The target is the CENP-V/GFA domain-containing protein from Rhodospirillales: MSEGFLTGRCACGAFRYCFDPTGAVTDYCHCETCRRWSGAPVTAWAQVPRDRFEILAGTTKTFRSSPAAERHFCPECGSPVYMSGGDTIGIMLGTVDDASGLSPTAHGFETARLAWLHIEDGLPRWPKAPPYDEK
The binder is a nanobody, numbered here sequentially along the chain shown, and it started as: QVQLQESGGGLVQPGGSLRLSCAASGSDISSKAVGWYRQAPGKQREQVATIATFGVAFYADSVKGRFTISRDNAKNTVYLQMNSLKPEDTAVYYCNARPSGDPSGRGGSWGQGTQVTVSS

Folding the sequences together gives this model.
Amino acid sequence: MSEGFLTGRCACGAFRYCFDPTGAVTDYCHCETCRRWSGAPVTAWAQVPRDRFEILAGTTKTFRSSPAAERHFCPECGSPVYMSGGDTIGIMLGTVDDASGLSPTAHGFETARLAWLHIEDGLPRWPKAPPYDEK
Amino acid sequence: QVQLQESGGGLVQPGGSLRLSCAASGSDISSKAVGWYRQAPGKQREQVATIATFGVAFYADSVKGRFTISRDNAKNTVYLQMNSLKPEDTAVYYCNARPSGDPSGRGGSWGQGTQVTVSS
């Protein structure tokens, strides 16, 4: 077992990755793009520098959702797995094998939250992206 | 630009062992994820094992428990220890090295391959 690193995969296992979670920024995203892309009412993410993320097996297909963001999914099973942009990788927490230490610290895009979705956690809620430089 | 050279292949009886080496030159392997792949005649190249720059390893189900990938950054070399070899392991084995943080999941530098034959 590798020390201090986490692994993850798509639903079918064809795509596999590992990453260093040290200093990961974790949040919920309620935005419409994340909801439509995942099919889930909310998504949760861990953001790490690009050089802390490595692909172990497989490849992804991509969807460029904005000029700054490219969403990656498994071409075999369709699982959304991560987003790349600039120097960061946003990992879909639902694809991490053991995400127990990666609880979200804030809610982004709260104004787009589905009204019936209640997460009573006391965390900060931002109308747009959380301020990532405050960790 | 890294250049890779595989060695250690050969003819071995079923149940035997071989140790493959992937020696790198031109740049440090320490900054690269390295994978072993194999291709049997008439089949697609398949991944066998990968070792990340920070030591996490992946193994295909067909070799798990029998093969071990390791790296020696001081020798700029990655190894594949293959135990309990079966005729189905017969193939040309290739190593591939690519930079960490590469979002494509493809590419990198390939070696020229080493033949492994498992036969009575």
């Amino acid at each position: 077992m590798s020390e201090g690193f986490l692994t993850g995969r798509c639903a079918c296992g064809a795509f596999r990755y590992c990453f260093d979670p040290t200093g990961a920024v974790t949040d919920y995203c309620h935005c419409e793009t994340c909801r439509r892309w995942s099919g889930a009412p909310v998504t949760a993410w861990a953001q790490v520098p690009r050089d802390r993320f490595e692909i172990l097996a497989g490849t992804t297909k991509t969807f460029r959702s904005s000029p700054a963001a490219e969403r990656h999914f498994c071409p075999e099973c369709g699982s959304p797995v991560y987003m790349s942009g600039g120097d960061t990788i946003g990992i879909m927490l639902g694809t991490v094998d053991d995400a127990s230490g990666l609880s979200p610290t804030a809610h982004g895009f709260e104004t787009a939250r589905l009204a019936w979705l209640h997460i009573e956690d006391g965390l900060p809620r931002w109308p747009k992206a959380p301020p990532y430089d405050e960790k | 630009q890294v250049q890779l050279q595989e060695s250690g292949g050969g003819l071995v009886q079923p149940g035997g062992s071989l140790r493959l080496s992937c020696a790198a030159s031109g740049s440090d392997i320490s900054s690269k994820a390295v994978g072993w792949y194999r291709q049997a005649p008439g089949k697609q190249r398949e991944q066998v094992a990968t070792i990340a720059t920070f030591g996490v390893a992946f193994y295909a189900d067909s070799v798990k428990g029998r093969f071990t990938i390791s790296r020696d950054n001081a020798k700029n070399t990655v190894y594949l220890q293959m135990n309990s070899l079966k005729p189905e392991d017969t193939a040309v084995y290739y190593c591939n090295a690519r930079p960490s943080g590469d979002p494509s999941g493809r590419g990198g530098s390939w070696g020229q391959g080493t033949q492994v034959t498992v036969s009575s």
Every structure and every binding effect described below was computed, not measured; the effects are plausible, but they remain predictions.

### Design 1: A33D and R106Q

The template, meaning the best design so far, was at this point the starting nanobody. A33, in CDR1, sat at the edge of E54 on the target with only slight contact. R106, in CDR3, was similarly marginal, near the target's T59. A33D introduced an acid, and R106Q replaced a positive charge with a neutral amide.

One would have expected this variant to bind the target much more weakly than the template. The template stayed as it was. The model gave no trustworthy placement for either new side chain, so no new contacts can be read. A likely contributor is charge: D33 would bring a second negative group towards E54.

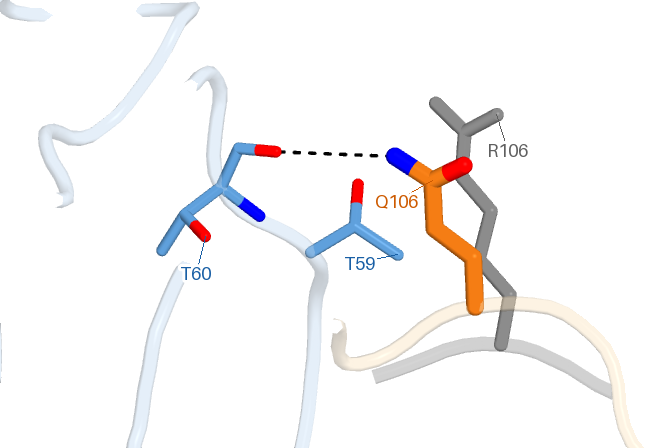
Close-up of R106Q near the target's T59 and T60, with the old side chain in gray, the new one in orange and the target's residues in blue. Only one of the repeated predictions is pictured each time, with dashes for its possible hydrogen bonds; the discussion ignores those that don't recur across predictions.

### Design 2: S100Y and G105Y

Both mutations were in CDR3. In the template, S100 lay against the target's E54, and G105 only grazed I55. Each was replaced by tyrosine, a large aromatic residue with a hydroxyl group.

The binding of this double variant was predicted to be weaker than that of the template, which was kept. Yet the new side chains were not idle. Y100 hydrogen-bonded to the backbone of D51 and R52 and lay against D51 and E54, while Y105 covered I55, G58 and T59. The contacts therefore don't explain the result. Two bulky residues in one loop may carry a cost that a contact list doesn't show.

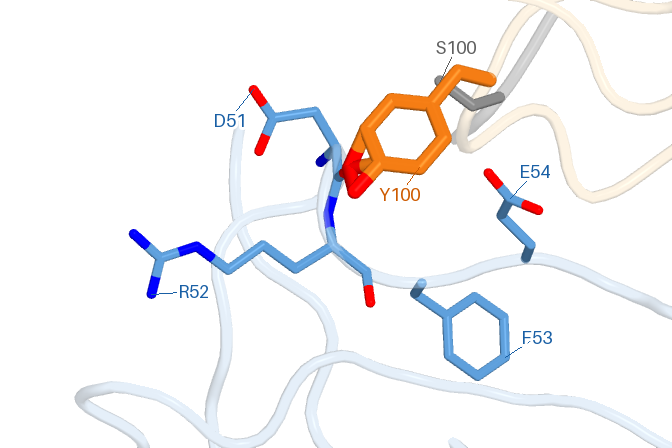
Close-up of S100Y with the target's D51, R52, F53 and E54.

### Design 3: F54R and R106I

F54, in CDR2, rested its ring on the target's F5, C18 and E54. F54R exchanged that ring for a long, positively charged chain. R106I turned the marginal R106 into a greasy residue.

Modelled in complex with the target, the variant was seemingly no different from the template as a binder. The template was not replaced. R54 still touched F5 and formed a salt bridge with the target's D20, while I106 found no lasting contact. The new charge pairing may have made up for the lost aromatic contacts.

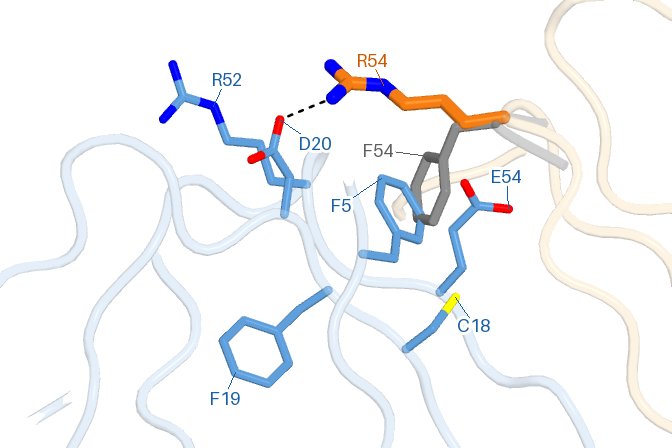
Close-up of F54R with the target's F5, D20, C18 and E54.

### Design 4: F54P and F58L

F54 was changed again, this time to proline, which is smaller and rigid. The second mutation, F58L, was also in CDR2, where F58 lay over the target's R16, L56 and A57. It kept a greasy side chain but removed the aromatic ring.

The two mutations together seemed to hurt binding, according to the prediction, and neither was carried forward. P54 shifted to M1 and F5, and its backbone paired with that of S2. L58 kept all three of F58's contacts, and R106 gained a hydrogen bond to the backbone of T60. Nothing in these contacts clearly accounts for the loss, and the two changes can't be separated.

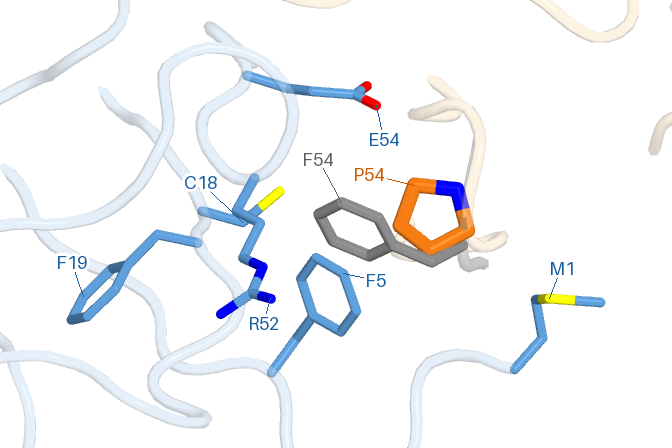
Close-up of F54P with the target's M1, F5, C18 and E54.

### Design 5: T53V and G55Q

T53, in CDR2, held the target's E54 in two ways: its side chain and its backbone each made a hydrogen bond. T53V kept a similar size and shape but removed the hydroxyl. Next door, G55 had no lasting contact, and G55Q gave it a longer polar side chain.

Within the binding region, this pair was predicted to disfavor binding, so the template stayed. V53 kept the backbone hydrogen bond and the contact with E54 but lost the side-chain hydrogen bond. Q55 only grazed M1, and the backbone of F54 gained a hydrogen bond to E54. The missing hydroxyl is a reasonable suspect, since valine has nothing polar to offer an acid.

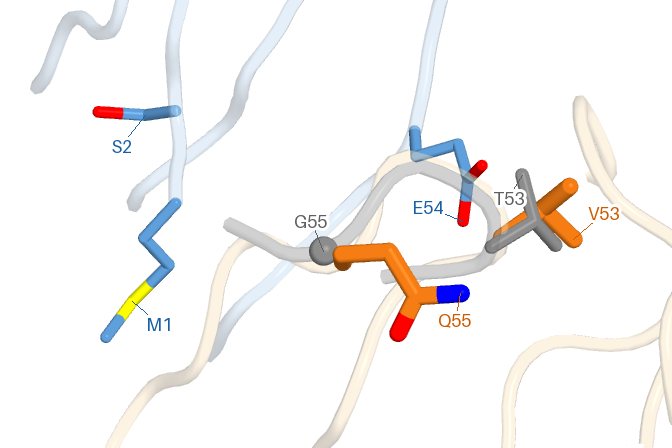
Close-up of T53V and G55Q with the target's M1, S2 and E54.

### Design 6: G55Y and F58H

G55, still without a steady partner, became tyrosine. F58, lying over the target's R16, L56 and A57, became histidine, which is also a ring but a smaller and more polar one.

One would have expected this variant to bind more weakly than the template, and neither mutation was kept. Y55 gained no steady contact, despite its size. H58 touched the same three target residues as F58 had. The contacts thus leave the loss unexplained, although a more polar ring may suit the greasy L56 and A57 less well.

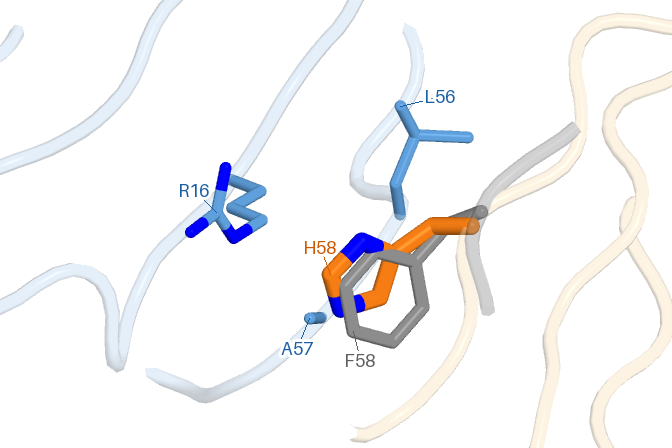
Close-up of F58H with the target's R16, L56 and A57.

### Design 7: F58L and R98N

F58L returned, now with a different partner. R98, in CDR3, used its long side chain to hydrogen-bond to the backbone of the target's I55. R98N kept a polar group but on a much shorter chain.

The predicted binding of this variant was far weaker than the template's, and the template was unchanged. Neither new residue could be placed with confidence. Asparagine may simply be too short to replace arginine's hydrogen bond, though F58L was present as well and may share the blame.

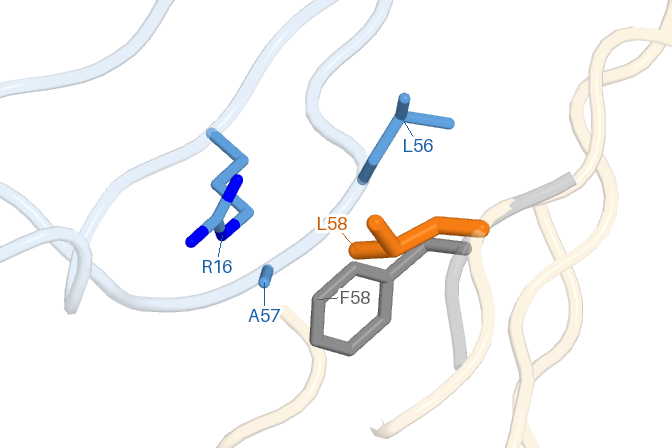
Close-up of F58L with the target's R16, L56 and A57.

### Design 8: A33T and S100P

A33, which grazed the target's E54, became threonine, gaining a hydroxyl at little cost in size. S100, resting against the same E54, became proline.

Modelled in complex with the target, this variant was seemingly a stronger binder than the template. Both mutations were carried forward, and the design became the new template. T33 hydrogen-bonded to E54. P100 stayed against E54, and its backbone paired with that of I55. Further along CDR3, P103 left R50 and Y82 for T59, while S104 settled on A57 and paired backbone to backbone with G58. A hydroxyl facing an acid is a sensible match, but the two mutations were not tested apart.

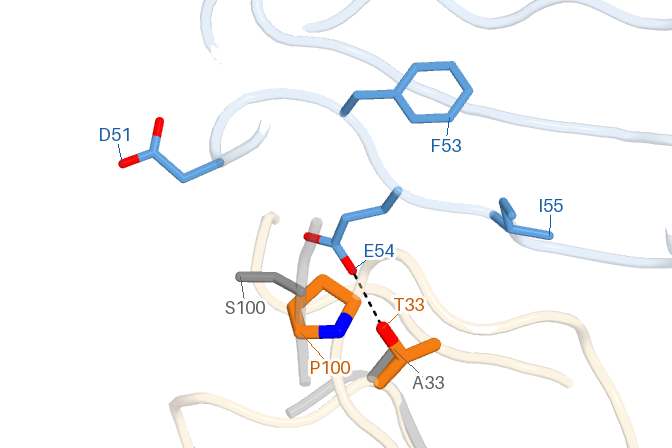
Close-up of S100P and A33T with the target's D51, F53, E54 and I55.

### Design 9: T53H and P103W

T53 still held the target's E54 through both side chain and backbone. T53H offered a larger polar ring. P103, now lying against T59, was changed to tryptophan, the largest side chain of all.

Together the two mutations seemed to hurt binding, by prediction, and the template was retained. H53 reproduced all of T53's contacts. W103 only brushed I55, and the loop around it lost ground: P100 lost its backbone pairing with I55, and S104 lost A57 and G58. A52 did gain contact with E54. The bulk of W103 may have disturbed the loop, but T53H can't be cleared.

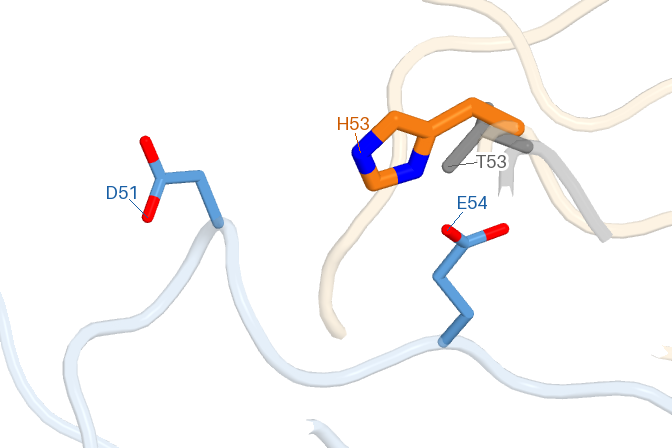
Close-up of T53H with the target's D51 and E54.

### Design 10: P100L and S104F

P100 lay against the target's E54 and paired through its backbone with I55. P100L gave a more flexible greasy residue. S104 touched A57 and G58 and paired with G58's backbone; S104F put a large aromatic ring there.

This pair was predicted to have a neutral influence on binding, and the template did not change. L100 touched D51 and E54 but lost the pairing with I55. F104 swung to a different patch, T62, E70 and H72. A52 reached E54, F54 reached D20, and the backbone of G101 hydrogen-bonded to R50, while P103 let go of T59. Gains and losses may roughly have cancelled.

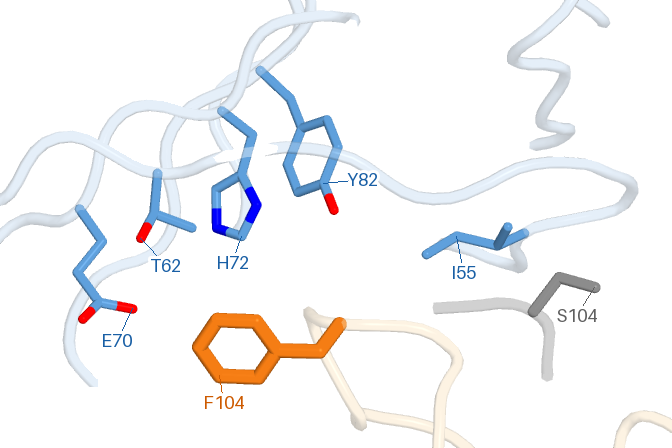
Close-up of S104F with the target's T62, E70 and H72, the old binder laid onto the new pose.

### Design 11: T50D and R98Y

T50, in CDR2, rested on the target's L56 and hydrogen-bonded through its side chain to that residue's backbone. T50D replaced the hydroxyl with a negative charge. R98, bound to the backbone of I55, became tyrosine.

One would have expected this variant to bind the target far more weakly than the template, which stayed in place. The model could not settle either new side chain. A charged group is a poor match for greasy L56, which may be part of the reason; the loss of R98 may be another.

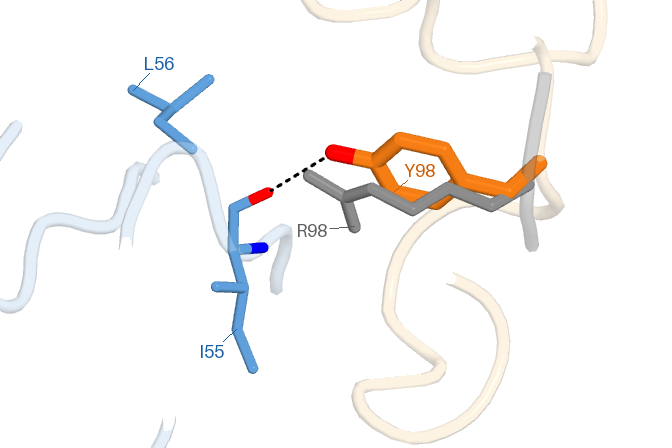
Close-up of R98Y with the target's I55 and L56.

### Design 12: A52D and V56N

A52, in CDR2, made light contact with the target's C18, E54 and L56. A52D gave it an acid. V56, a greasy residue set against F5 and C18, became the polar asparagine.

The binding of this variant was predicted to be much weaker than that of the template, so both mutations were dropped. No reliable contacts could be assigned to either residue. D52 would place a negative charge close to E54, and repulsion between the two is a plausible cause.

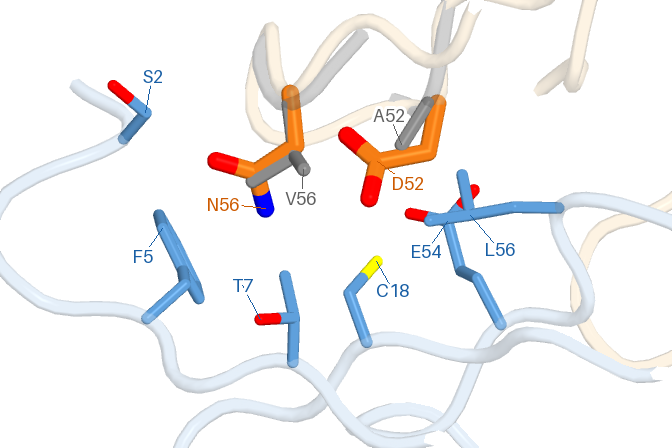
Close-up of V56N and A52D with the target's F5, C18, E54 and L56, the variant laid onto the earlier design's pose.

### Design 13: T33I and T50R

T33 hydrogen-bonded to the target's E54; T33I swapped its hydroxyl for a greasy branch. T50, anchored on L56, became arginine, which is far longer and positively charged.

Modelled in complex with the target, the variant was seemingly a much weaker binder, and the template stood. Again the pose was too uncertain to read contacts from. Isoleucine can't replace the hydrogen bond to E54, and this may have contributed, alongside whatever T50R did.

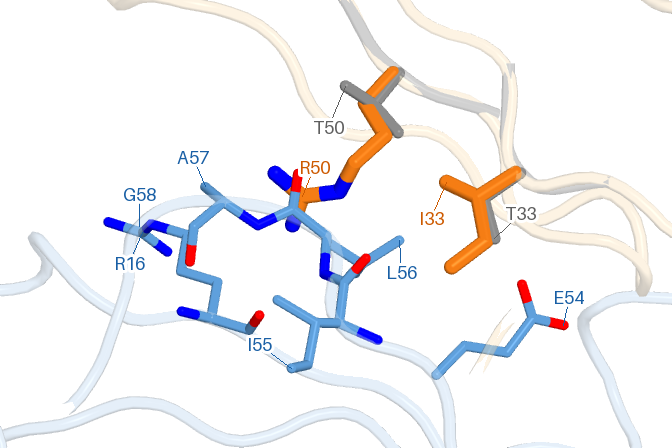
Close-up of T50R and T33I with the target's E54, L56, A57 and G58, the variant laid onto the earlier design's pose.

### Design 14: F54I and P100D

F54 now touched the target's F5, C18, R52 and E54, and its backbone hydrogen-bonded to E54. F54I made the side chain smaller but kept it greasy. P100, against E54 and paired with I55, became aspartate.

The prediction was that these mutations would hurt binding badly, and the template was kept. I54 held on to F5 alone, and D100 found no steady contact. P103 lost T59, and S104 lost both A57 and G58. Repulsion between D100 and the nearby acids D51 and E54 is a likely factor.

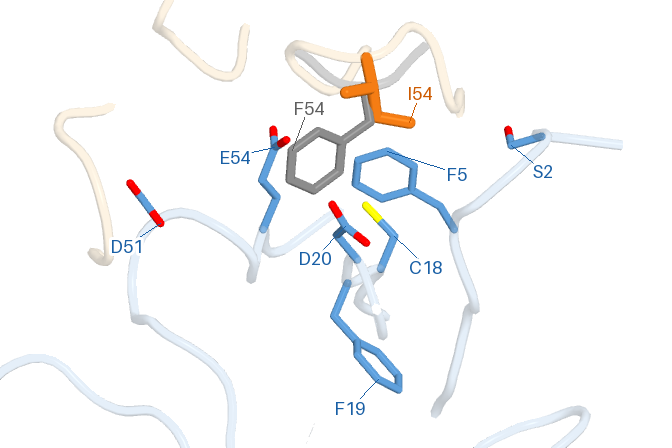
Close-up of F54I with the target's F5, C18, D20 and E54.

### Design 15: F54R and R98A

F54R was tried again, this time beside R98A, which cut the side chain that hydrogen-bonded to the backbone of the target's I55 down to a methyl group.

Within the binding region, the pair was predicted to disfavor binding, and neither mutation was adopted. R54 again touched F5 and formed its salt bridge with D20. A98 had no steady contact, and P103 and S104 lost theirs with T59, A57 and G58. Since F54R had looked neutral in different company, the missing R98 hydrogen bond is the likelier cause, though this is not proof.

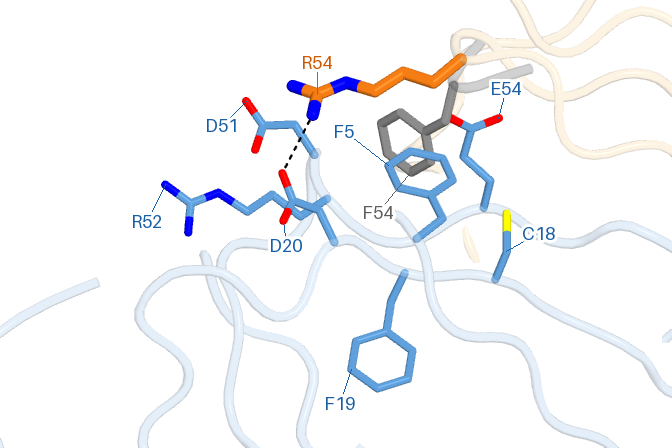
Close-up of F54R with the target's F5, D20, R52 and E54.

### Design 16: F54V and P103T

F54 became valine, smaller but still greasy. P103, lying against the target's T59, became threonine, which added a hydroxyl.

One would have expected this variant to bind the target more tightly than the template. Both mutations were kept, giving a new template. V54 touched only F5. T103 hydrogen-bonded to R50 and lay against F53 and Y82. V56 reached L56, P100 reached D51, and the backbone of G101 hydrogen-bonded to R50. In exchange, P100 lost its pairing with I55, and S104 lost A57 and G58. A polar threonine suits the charged R50, which may explain part of the gain.

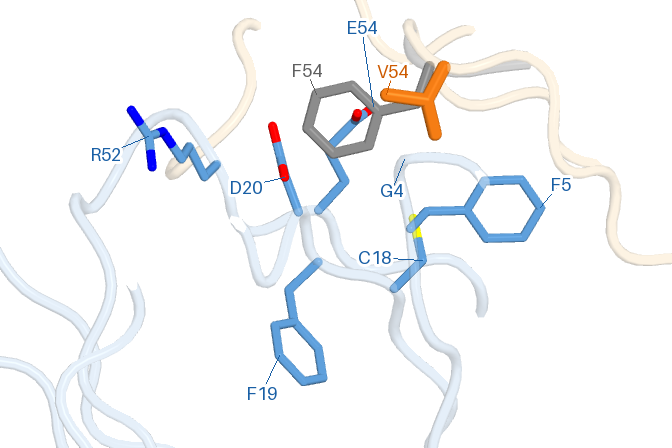
Close-up of F54V with the target's F5, C18, R52 and E54.

### Design 17: T50F and V56M

T50, still hydrogen-bonded to the backbone of the target's L56, became phenylalanine. V56, touching F5, C18 and L56, became methionine, which is longer and more flexible.

The predicted binding of this variant was far weaker than the template's, and the template remained. Neither side chain could be located with confidence. Phenylalanine is much larger than threonine and can't make its hydrogen bond, a plausible reason for the loss, but V56M may have added to it.

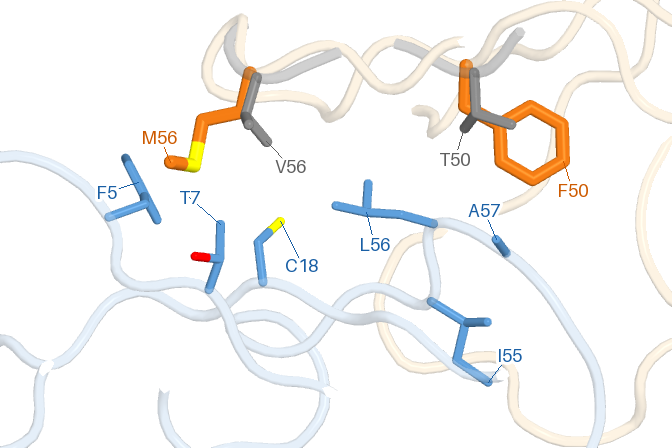
Close-up of V56M and T50F with the target's F5, C18, L56 and A57.

### Design 18: A57T and F58W

A57 of the binder, in CDR2, had no steady contact, and A57T made it slightly larger and polar. F58, now over the target's R16 and A57, became tryptophan, a larger aromatic.

Modelled in complex with the target, the variant was seemingly a stronger binder than the template, and both mutations were kept. T57 still touched nothing steadily. W58 kept the target's A57 but not R16, and Q47 added a side-chain hydrogen bond to the backbone of G58. That bond may have helped, but the contacts explain the gain only in part.

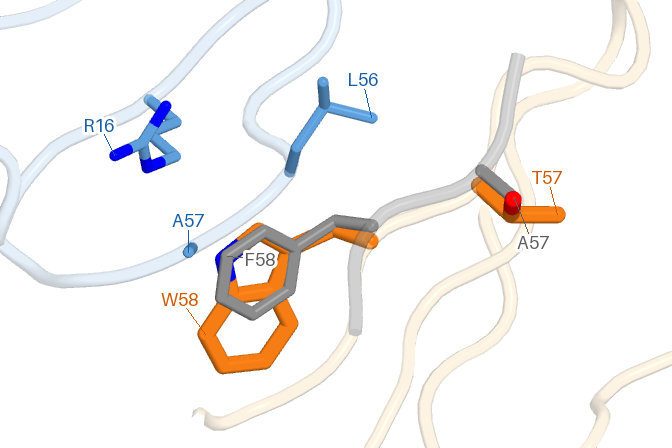
Close-up of F58W and A57T with the target's R16, L56 and A57.

### The best design, and what this target wants

Design 18 was the best of the series, predicted to bind far better than the starting nanobody. It carried A33T, F54V, A57T, F58W, S100P and P103T: QVQLQESGGGLVQPGGSLRLSCAASGSDISSKTVGWYRQAPGKQREQVATIATVGVTWYADSVKGRFTISRDNAKNTVYLQMNSLKPEDTAVYYCNARPPGDTSGRGGSWGQGTQVTVSS

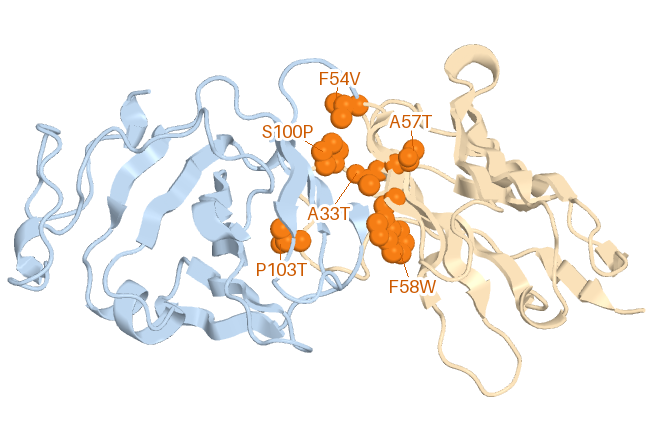
The whole final complex, with the target in pale blue, the binder in pale orange and the side chains that differ from the start shown as orange spheres.

The predictions favor a binder that lines up along the target's stretch from R50 to G58. Most mutations came in pairs, so these lessons describe tendencies, not isolated effects.

Small polar side chains are favored at 33, 50 and 53. T33 and T53 hydrogen-bond to E54, and T50 to the backbone of L56. At 50, an acid, a base and a large aromatic all came out far worse, each with a partner mutation. At 98, keep arginine, which reaches the backbone of I55; asparagine, tyrosine and alanine all accompanied losses.

At 58, a large aromatic looks best: tryptophan came with a gain, leucine and histidine with losses. At 56, keep valine, since asparagine and methionine both appeared in much weaker designs. Position 54 is less clear. Valine came with a gain and arginine was once neutral, but proline and isoleucine sat in weaker designs.

In CDR3, proline at 100 and threonine at 103 are favored, the latter meeting R50, F53 and Y82. Leucine at 100 was tolerated alongside S104F, whereas tryptophan at 103 came with a loss.

Above all, avoid placing acids near E54 and D51. Aspartate at 33, 52 or 100 appeared each time in a much weaker design, as like charges would suggest. Extra contacts alone are no guide either: the two tyrosines of design 2 made many and were still predicted to bind more weakly.